The target is the ribonuclease P protein component from Limosilactobacillus fermentum.

Target sequence: MKKSYRIKKESDFQRVFETHNSVANHKFVIYQMQKPNQPHFRVGISVGKKVGNAVQRGWVKRRIRQTLLEVKPELKQDVDFLVIARKSAADLSMKEIKKNLVHALTLAHLFEEK

Starting nanobody, numbered sequentially along the chain: QVQLQESGGGLVQPGSSLRLSCAASGFDFDDHFMAWVRQAPGKGPEWVSSINEDDSLTWYATSVKGRFSISRDNPSKTLYLQMNSLRPEDSAVYYCARYSTPDGRLLIAYRGQGTQVTVSS

A model of the two together, with the target as the first chain:
């Protein structure tokens, strides 16, 4: 996923979190912020330390990014959102990450409607 | 069933520190995000800080960032707020709060009775 799709600044993470517009399932928490003039979405990814060491957390982050890349055409574009992996995501396979993340994005209404 | 009991408040001078504690019972403490919320007289509730299940992620309101530190001890089922460099505008009743996910939305749903913090010269 291109770097322009990533939230990089801590202040941008903080602004999305402070909307308090959030949903959760057992594996992921999603926060979001409307960005009406933004040409495409931006996403920030956080993985809790109980998932594992830096390598294991990096693996989870890459699989989240892969899922987002696969569903990118279907996502709303005028939004910043955060994906926070919960401690129960520590043992998920790639298939389970995709299933649970798509479910959390659906709960957040981040897929485009007609 | 969910019980949250705050303690550690008091009357202090500006620049002082306090450490608030919150004893939790009636739920599986280490499966929940937790928060501190405060309410000054005549004002609505103000979110102060949040922490994830294992303290690896913490968030702070802009007004307290750099001065306050949220932490938790899951074995003792206790949430903490270290408040440094206290100012008169930090005076409020401070509530420990638990998040809930009714219908998928992540909401601050339960709070305790609160502990009073008063910062006055």
């Amino acid at each position: 996923m291109k770097k322009s799709y990533r939230i990089k600044k801590e202040s941008d993470f903080q602004r999305v979190f402070e909307t308090h517009n959030s949903v959760a399932n057992h594996k992921f928490v999603i926060y979001q912020m409307q960005k009406p003039n933004q040409p495409h979405f931006r996403v920030g990814i956080s993985v809790g330390k109980k998932v594992g060491n830096a390598v294991q957390r990096g693996w989870v982050k890459r699989r989240i990014r892969q899922t987002l890349l696969e569903v990118k055409p279907e996502l709303k574009q005028d939004v910043d959102f955060l994906v926070i992996a919960r401690k129960s995501a520590a043992d998920l396979s790639m298939k389970e990450i995709k299933k649970n993340l798509v479910h959390a994005l659906t709960l957040a209404h981040l897929f485009e409607e007609k | 069933q969910v019980q949250l009991q705050e303690s550690g408040g008091g009357l202090v001078q500006p620049g002082s520190s306090l450490r608030l504690s919150c004893a939790a019972s009636g739920f599986d403490f280490d499966d929940h995000f937790m928060a501190w919320v405060r309410q000054a007289p005549g004002k609505g509730p103000e979110w102060v800080s949040s922490i994830n299940e294992d303290d690896s992620l913490t968030w702070y309101a802009t007004s307290v960032k750099g001065r306050f530190s949220i932490s938790r001890d899951n074995p003792s089922k206790t949430l903490y707020l270290q408040m440094n460099s206290l100012r008169p505008e930090d005076s409020a009743v401070y509530y420990c709060a638990r998040y809930s996910t009714p219908d998928g939305r992540l909401l601050i749903a339960y709070r305790g009775q609160g502990t009073q913090v008063t910062v006055s010269s």

All structures and outcomes here are computed predictions, and none has been checked in the lab.

## Candidate 1: F33L

Phe33, in the binder's CDR1 loop, rested against the target's Val29, and F33L traded its aromatic ring for a smaller, branched side chain. With this substitution, the binder was predicted to bind far less readily.

No reliable complex emerged, so there were no new contacts to inspect. The ring may have supplied packing that the starting design depended on. That design remained the parent sequence, the one on which further substitutions were made.

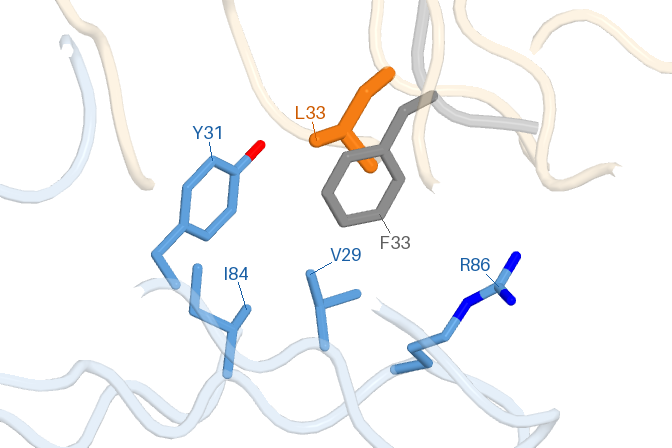
F33L near the target's Val29, Tyr31, Ile84 and Arg86, with the old side chain in gray, the new one in orange and target residues in blue. These views use one predicted model apiece and draw its polar contacts as dashes; the text counts only contacts that most of the models share.

## Candidate 2: N52I and D54E

Both substitutions fell in CDR2, where Asn52 grazed the target's Gly48 and Asp54 lay against the target's Lys50, hydrogen bonding to its backbone. Predicted binding came out better than for the parent sequence, and both were carried forward.

Ile52 still only grazed Gly48 and Glu54 kept the Lys50 contacts, while the binder's Ser56 lost its packing against Gly48. These contacts do not explain the gain. A more hydrophobic residue at 52 or a longer acid at 54 may have helped, but neither was tested alone.

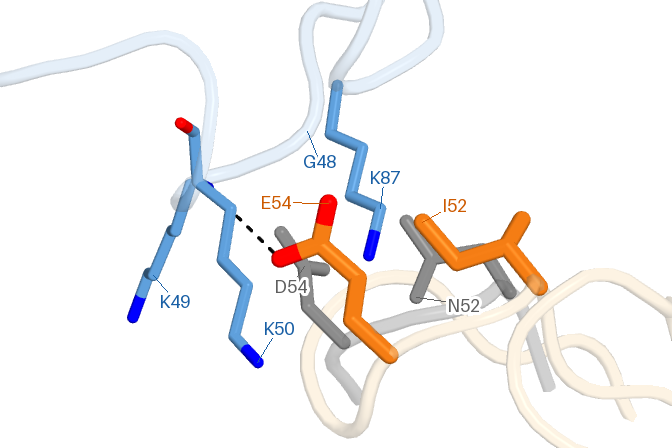
N52I and D54E beside the target's Gly48, Lys49, Lys50 and Lys87.

## Candidate 3: S100N

Ser100, in CDR3, had no lasting contact with the target. Carrying S100N, the binder was essentially unchanged in predicted binding, and the substitution was not kept.

Asn100 found no partner either. Elsewhere, the binder's Phe33 reached the target's Ala24, its Glu53 traded a salt bridge to Arg86 for contacts with Lys87, and its Glu54 let go of Lys50. Those shifts may have roughly cancelled.

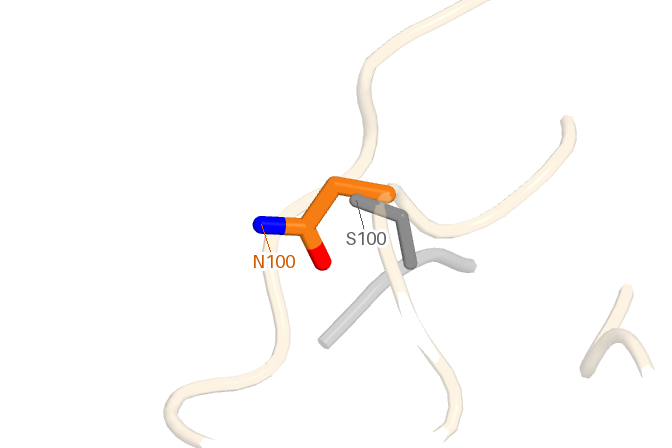
S100N, with no target residue close enough to be drawn.

## Candidate 4: Y99Q and L106N

In CDR3, Tyr99 made no steady target contact, whereas Leu106 lay against the target's Ser22 and Val23 and hydrogen bonded to Ser22 through its backbone. Following Y99Q and L106N, predicted binding was greatly reduced, and the parent sequence stood.

The candidate could not be placed on the target with confidence. Two largely hydrophobic side chains had become polar amides, which may have unsettled the loop, though this pair alone could not show which mattered.

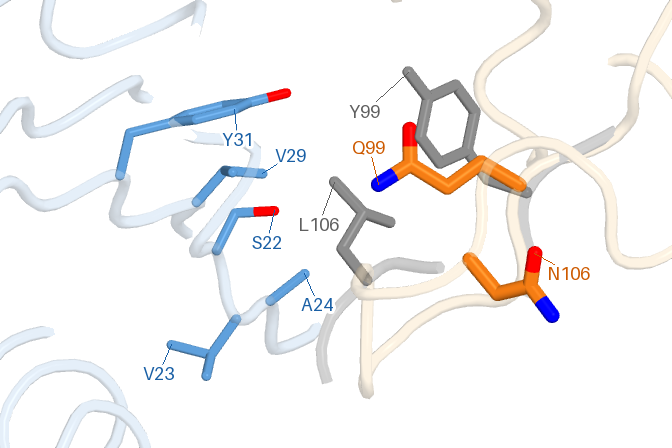
Y99Q and L106N laid onto the parent's pose, near the target's Ser22, Val23, Ala24, Val29 and Tyr31.

## Candidate 5: T101V and I108L

Also in CDR3, Thr101 brushed the target's Ala24, and Ile108 had no persistent partner on the target. The variant with T101V and I108L was predicted to bind less tightly than the parent sequence and was dropped.

Val101 settled against Ala24, but the binder's Leu106 lost its contact with the target's Val23. Either substitution could have nudged the loop, buying one hydrophobic contact at the cost of another.

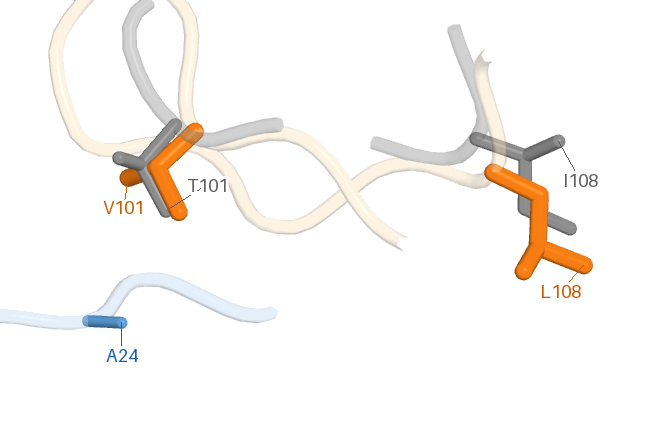
T101V and I108L, shown with the target's Ala24.

## Candidate 6: Y99Q

Here Y99Q was made alone, replacing a binder tyrosine that had no steady hold on the target. It was predicted to destabilize the complex severely and was not kept.

No dependable binding arrangement was found. With no direct contact to lose, a plausible explanation is that the aromatic ring supported the shape of CDR3 from within the nanobody.

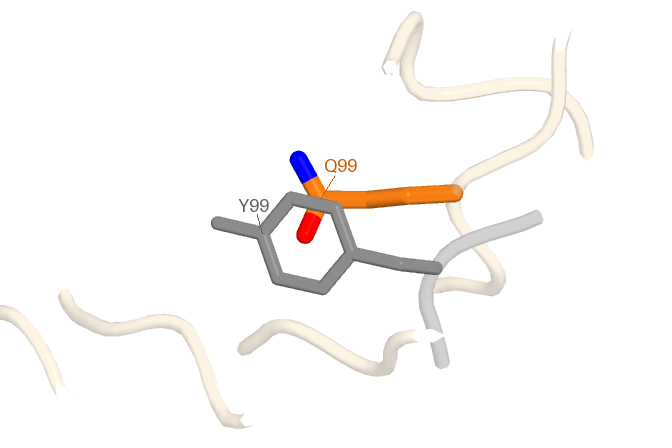
Y99Q, with no target residue near enough to appear.

## Candidate 7: G104M

Gly104, in CDR3, formed a backbone-to-backbone hydrogen bond with Ala24 on a target strand. With G104M, the binder was expected to bind far less readily, so glycine stayed.

Met104 spread across the target's Ser22, Val23, Ala24 and Val29, but the backbone bond to Ala24 passed to the binder's Pro102, and its Leu106 lost the hydrogen bonds to Ser22. Framework contacts with the target's Glu18 also shifted. The bulky side chain seems to have disturbed the pairing between loop and strand, a cost its new packing did not repay.

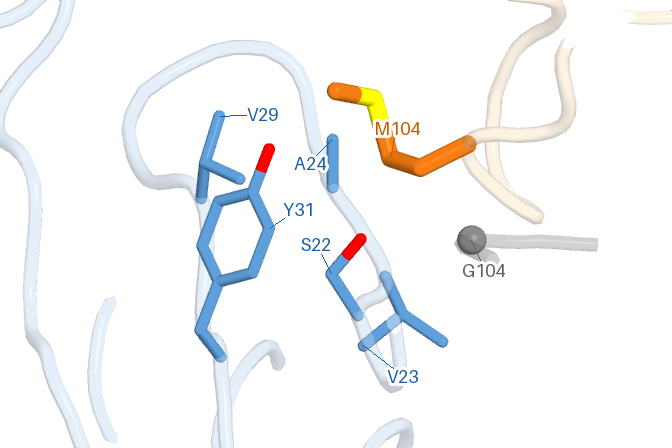
G104M, with the old binder laid onto the new pose beside the target's Ser22, Val23, Ala24, Val29 and Tyr31.

## Candidate 8: G104D

G104D put a shorter, charged side chain on the same binder position, opposite the target's Ala24. Against the parent sequence, predicted binding was far worse, and the substitution was discarded.

Asp104 kept the backbone bond to Ala24, so the contacts offer no explanation. Taken with the methionine result, this suggests that the position depended on glycine's small size or unusual backbone freedom.

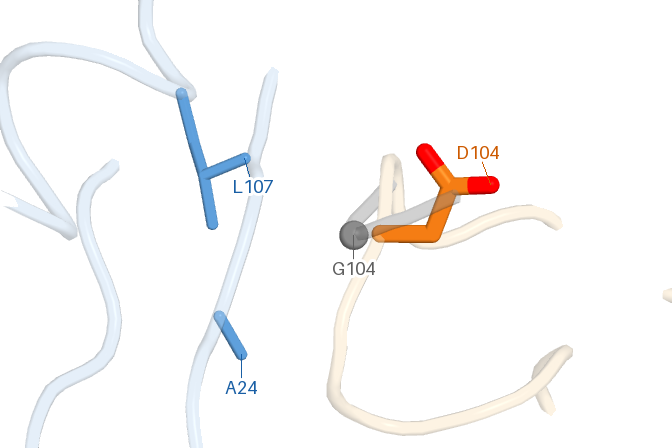
G104D near the target's Ala24 and Leu107.

## Candidate 9: F33L

F33L was now made in a parent sequence containing Ile52 and Glu54, where Phe33 still leaned on the target's Val29. Carrying it, the binder was improved in predicted binding, and this candidate became the parent sequence.

Leu33 only skimmed the target's Val29 and Arg86, but CDR2 gained packing: Ile52 against the target's Ile84, Glu53 against Lys87 and Ser56 against Gly48. The binder's Glu54 lost its Lys50 contacts, and its Leu106 lost a hydrogen bond to Ser22. Removing the ring may have let Ile52 reach a hydrophobic surface that suited the original asparagine poorly. That would explain why the same substitution fared so differently in the starting design.

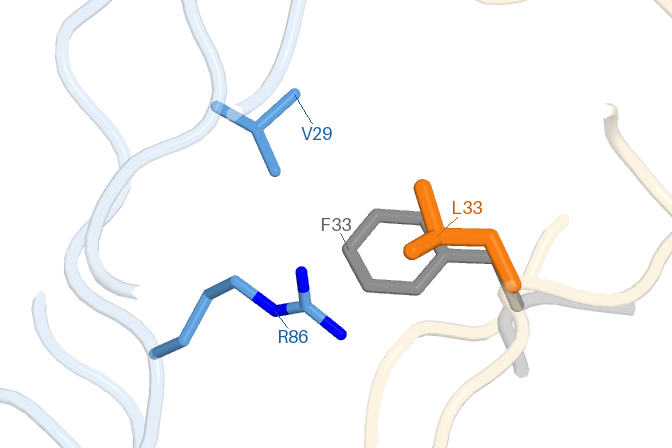
F33L beside the target's Val29 and Arg86.

## Candidate 10: Y99Q

In the new parent sequence, the binder's Tyr99 lightly touched the target's Tyr31. Following Y99Q, computed binding was sharply reduced, and tyrosine was retained.

Gln99 had no stable target contact, and the binder's Ser56 slipped off the target's Gly48. Such modest changes hardly account for so large a drop, which again suggests a structural role for the ring.

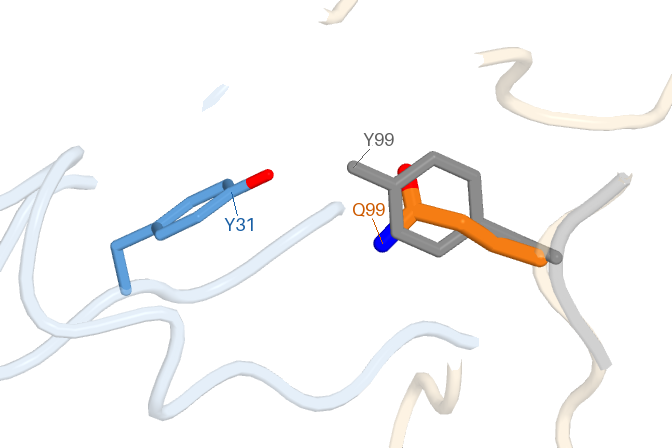
Y99Q, shown with the target's Tyr31.

## Candidate 11: W59M

Trp59, in CDR2, sat against a hydrophobic patch formed by the target's Phe13, Phe17 and Leu82. The W59M variant was predicted to bind more tightly than the parent sequence and took its place.

Met59 kept the Phe17 contact and reached the target's Tyr31 instead of Phe13 and Leu82, while the binder's Ser56 lost its packing against Gly48. Methionine is flexible and its sulfur interacts well with aromatic rings, so it may have fitted this patch more comfortably than a rigid indole.

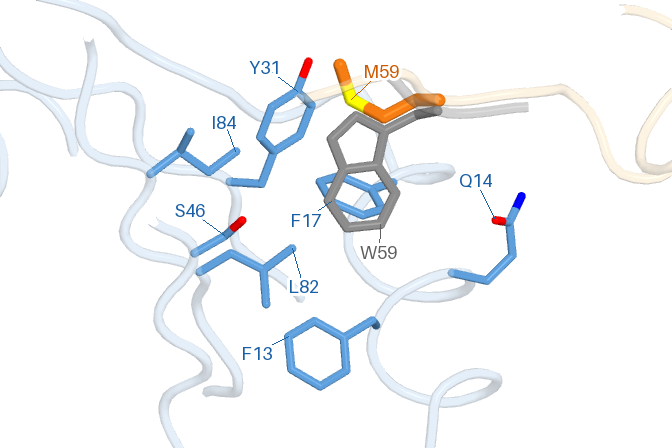
W59M among target residues including Phe13, Phe17, Tyr31, Leu82 and Ile84.

## Candidate 12: L106N

The binder's Leu106 now lay along the target's Ser22, Val23 and Ala24, pairing its backbone with that of Ser22. L106N, a polar replacement of similar size, destabilized the modelled complex and was left behind.

Asn106 kept the backbone pairing and added a hydrogen bond to Ser22, but no longer reached Ala24. Elsewhere, the binder gained a salt bridge to the target's Arg86 and packing against His26, and lost a hydrogen bond to Glu18. Leucine's nonpolar surface was probably worth more than the added polar bonds, since an amide must shed water to enter an interface.

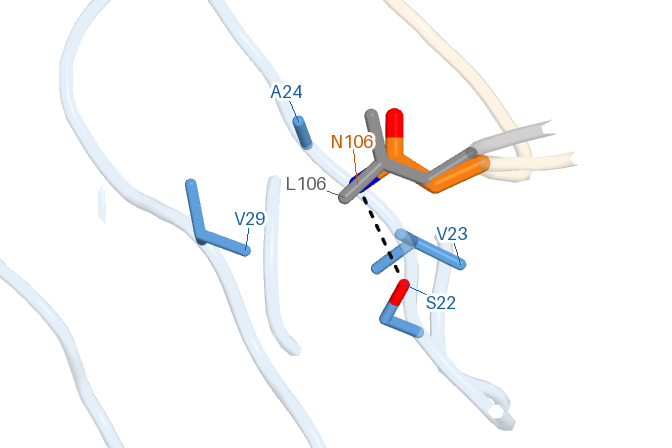
L106N alongside the target's Ser22, Val23, Ala24 and Val29.

## Candidate 13: E53Q

Glu53, in CDR2, nestled against the target's Arg86 and Lys87 and hydrogen bonded to the Lys87 backbone. E53Q preserved its shape while removing its charge. With this change, the binder was predicted to bind far less readily, so glutamate stayed.

The candidate had no well-defined position on the target. Although Glu53 formed no salt bridge in this parent sequence, its negative charge likely mattered beside two positively charged target residues.

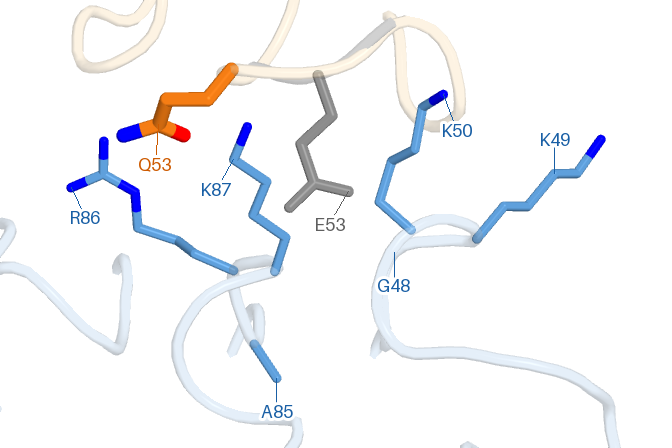
E53Q laid onto the parent's pose, near target residues including Lys49, Lys50, Arg86 and Lys87.

## Candidate 14: Y99Q

Y99Q was next made with Met59 in place, in a parent sequence where Tyr99 had no regular contact with the target. The prediction was far worse binding, and the substitution was rejected.

Gln99 did not engage the target either, and the binder's Asp55 lost its salt bridge to the target's Lys50. A change over in CDR2 is consistent with the tyrosine acting indirectly, through the shape of the binding surface.

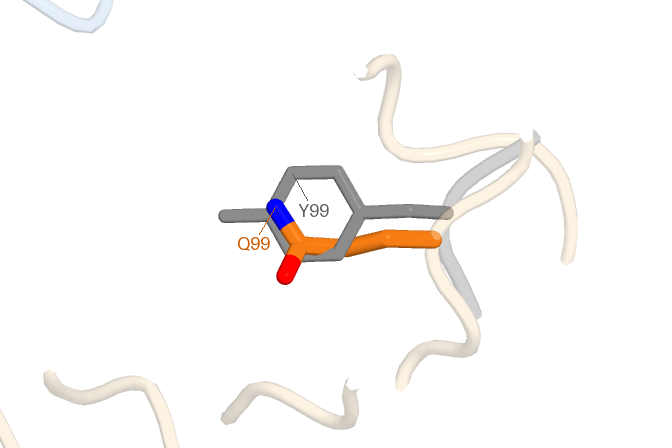
Y99Q in the Met59 background, with no target residue within drawing range.

## Candidate 15: Y99Q and S100N

This candidate changed the CDR3 neighbors Tyr99 and Ser100, neither of which held on to the target. Carrying Y99Q and S100N, the binder was heavily impaired in predicted binding, and neither was kept.

Gln99 just brushed the target's Tyr31, and Asn100 had no lasting partner. Y99Q was the probable cause, since it had been similarly damaging alone, while S100N had been neutral in an earlier parent sequence.

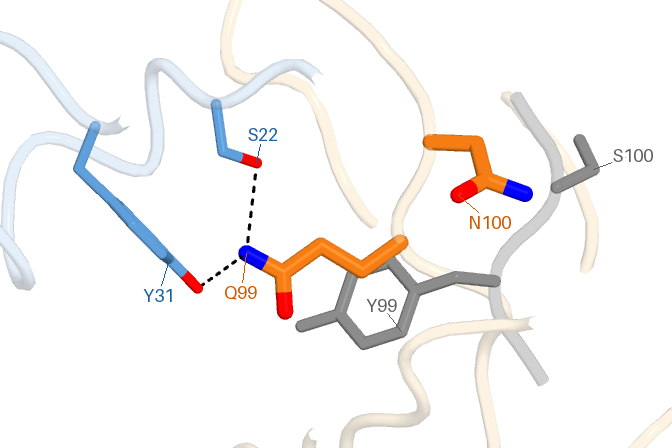
Y99Q and S100N, shown with the target's Ser22 and Tyr31.

## Candidate 16: D31E and D103Y

Asp31, in CDR1, hydrogen bonded through its backbone to the target's Arg86, and Asp103, in CDR3, made glancing contact with the target's Leu107. Following D31E and D103Y, predicted binding was reduced, and the parent sequence was retained.

Glu31 kept the Arg86 bond and added one to the target's His26. Tyr103 also hydrogen bonded to His26 and lay against both it and Asn25. These extra contacts do not explain the decline, and the effects of the two substitutions cannot be separated.

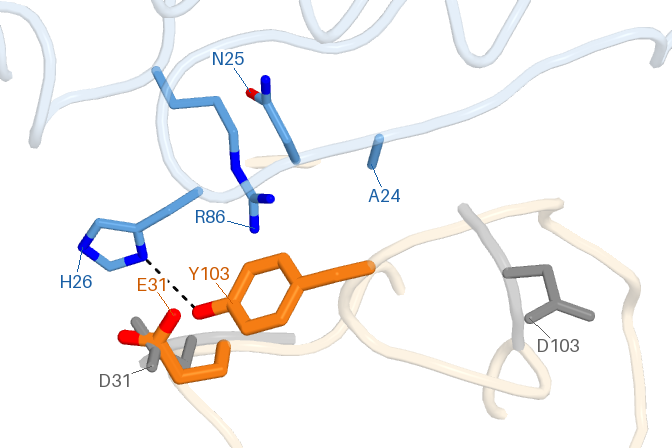
D31E and D103Y near the target's Ala24, Asn25, His26 and Arg86.

## What this target wants from a binder

The best design was candidate 11, which combined F33L, N52I, D54E and W59M. It was predicted to bind far better than the starting nanobody, with a confidently modelled interface.

Final sequence: QVQLQESGGGLVQPGSSLRLSCAASGFDFDDHLMAWVRQAPGKGPEWVSSIIEEDSLTMYATSVKGRFSISRDNPSKTLYLQMNSLRPEDSAVYYCARYSTPDGRLLIAYRGQGTQVTVSS

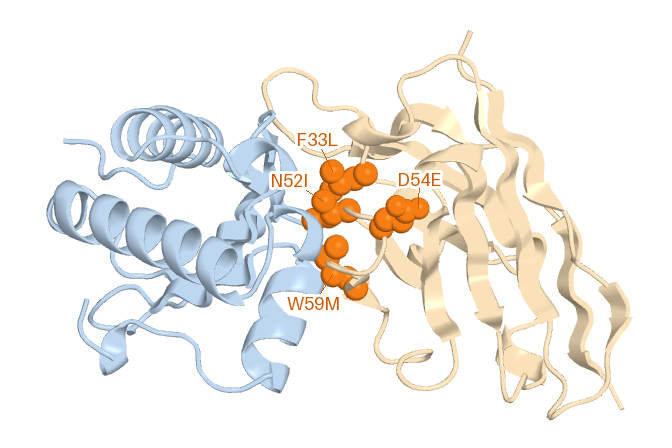
The whole final complex, with the target in pale blue, the binder in pale orange and the side chains that differ from the start as orange spheres.

The predictions favor medium-sized hydrophobic side chains over the target's nonpolar surface. In CDR2, Ile52 covered the target's Val29 and Ile84, Leu57 met Gly48 and Ile84, and Met59 met Phe17 and Tyr31. Leucine was favored at binder position 33, but only once N52I and D54E were present.

Near the target's basic loops, the predictions favor acidic residues, most clearly the binder's Glu53 beside Arg86 and Lys87. The binder's Asp55 also formed a salt bridge with Lys50, while its Asp31 and Ser56 hydrogen bonded to Arg86 and Lys49, respectively. Framework residues Trp47, Tyr60, Thr62 and Lys65, which were never varied, engaged the target between Glu10 and His20.

In CDR3, the predictions favor glycine at 104 and leucine at 106, whose backbones paired with the target's Ala24 and Ser22, along with tyrosine at 99 despite its scant target contact. They argue against adding a side chain at 104, putting a polar amide at 99 or 106, or neutralizing 53. They also caution against judging a substitution by the contacts it adds, since several candidates gained packing or hydrogen bonds and were still predicted to bind more weakly.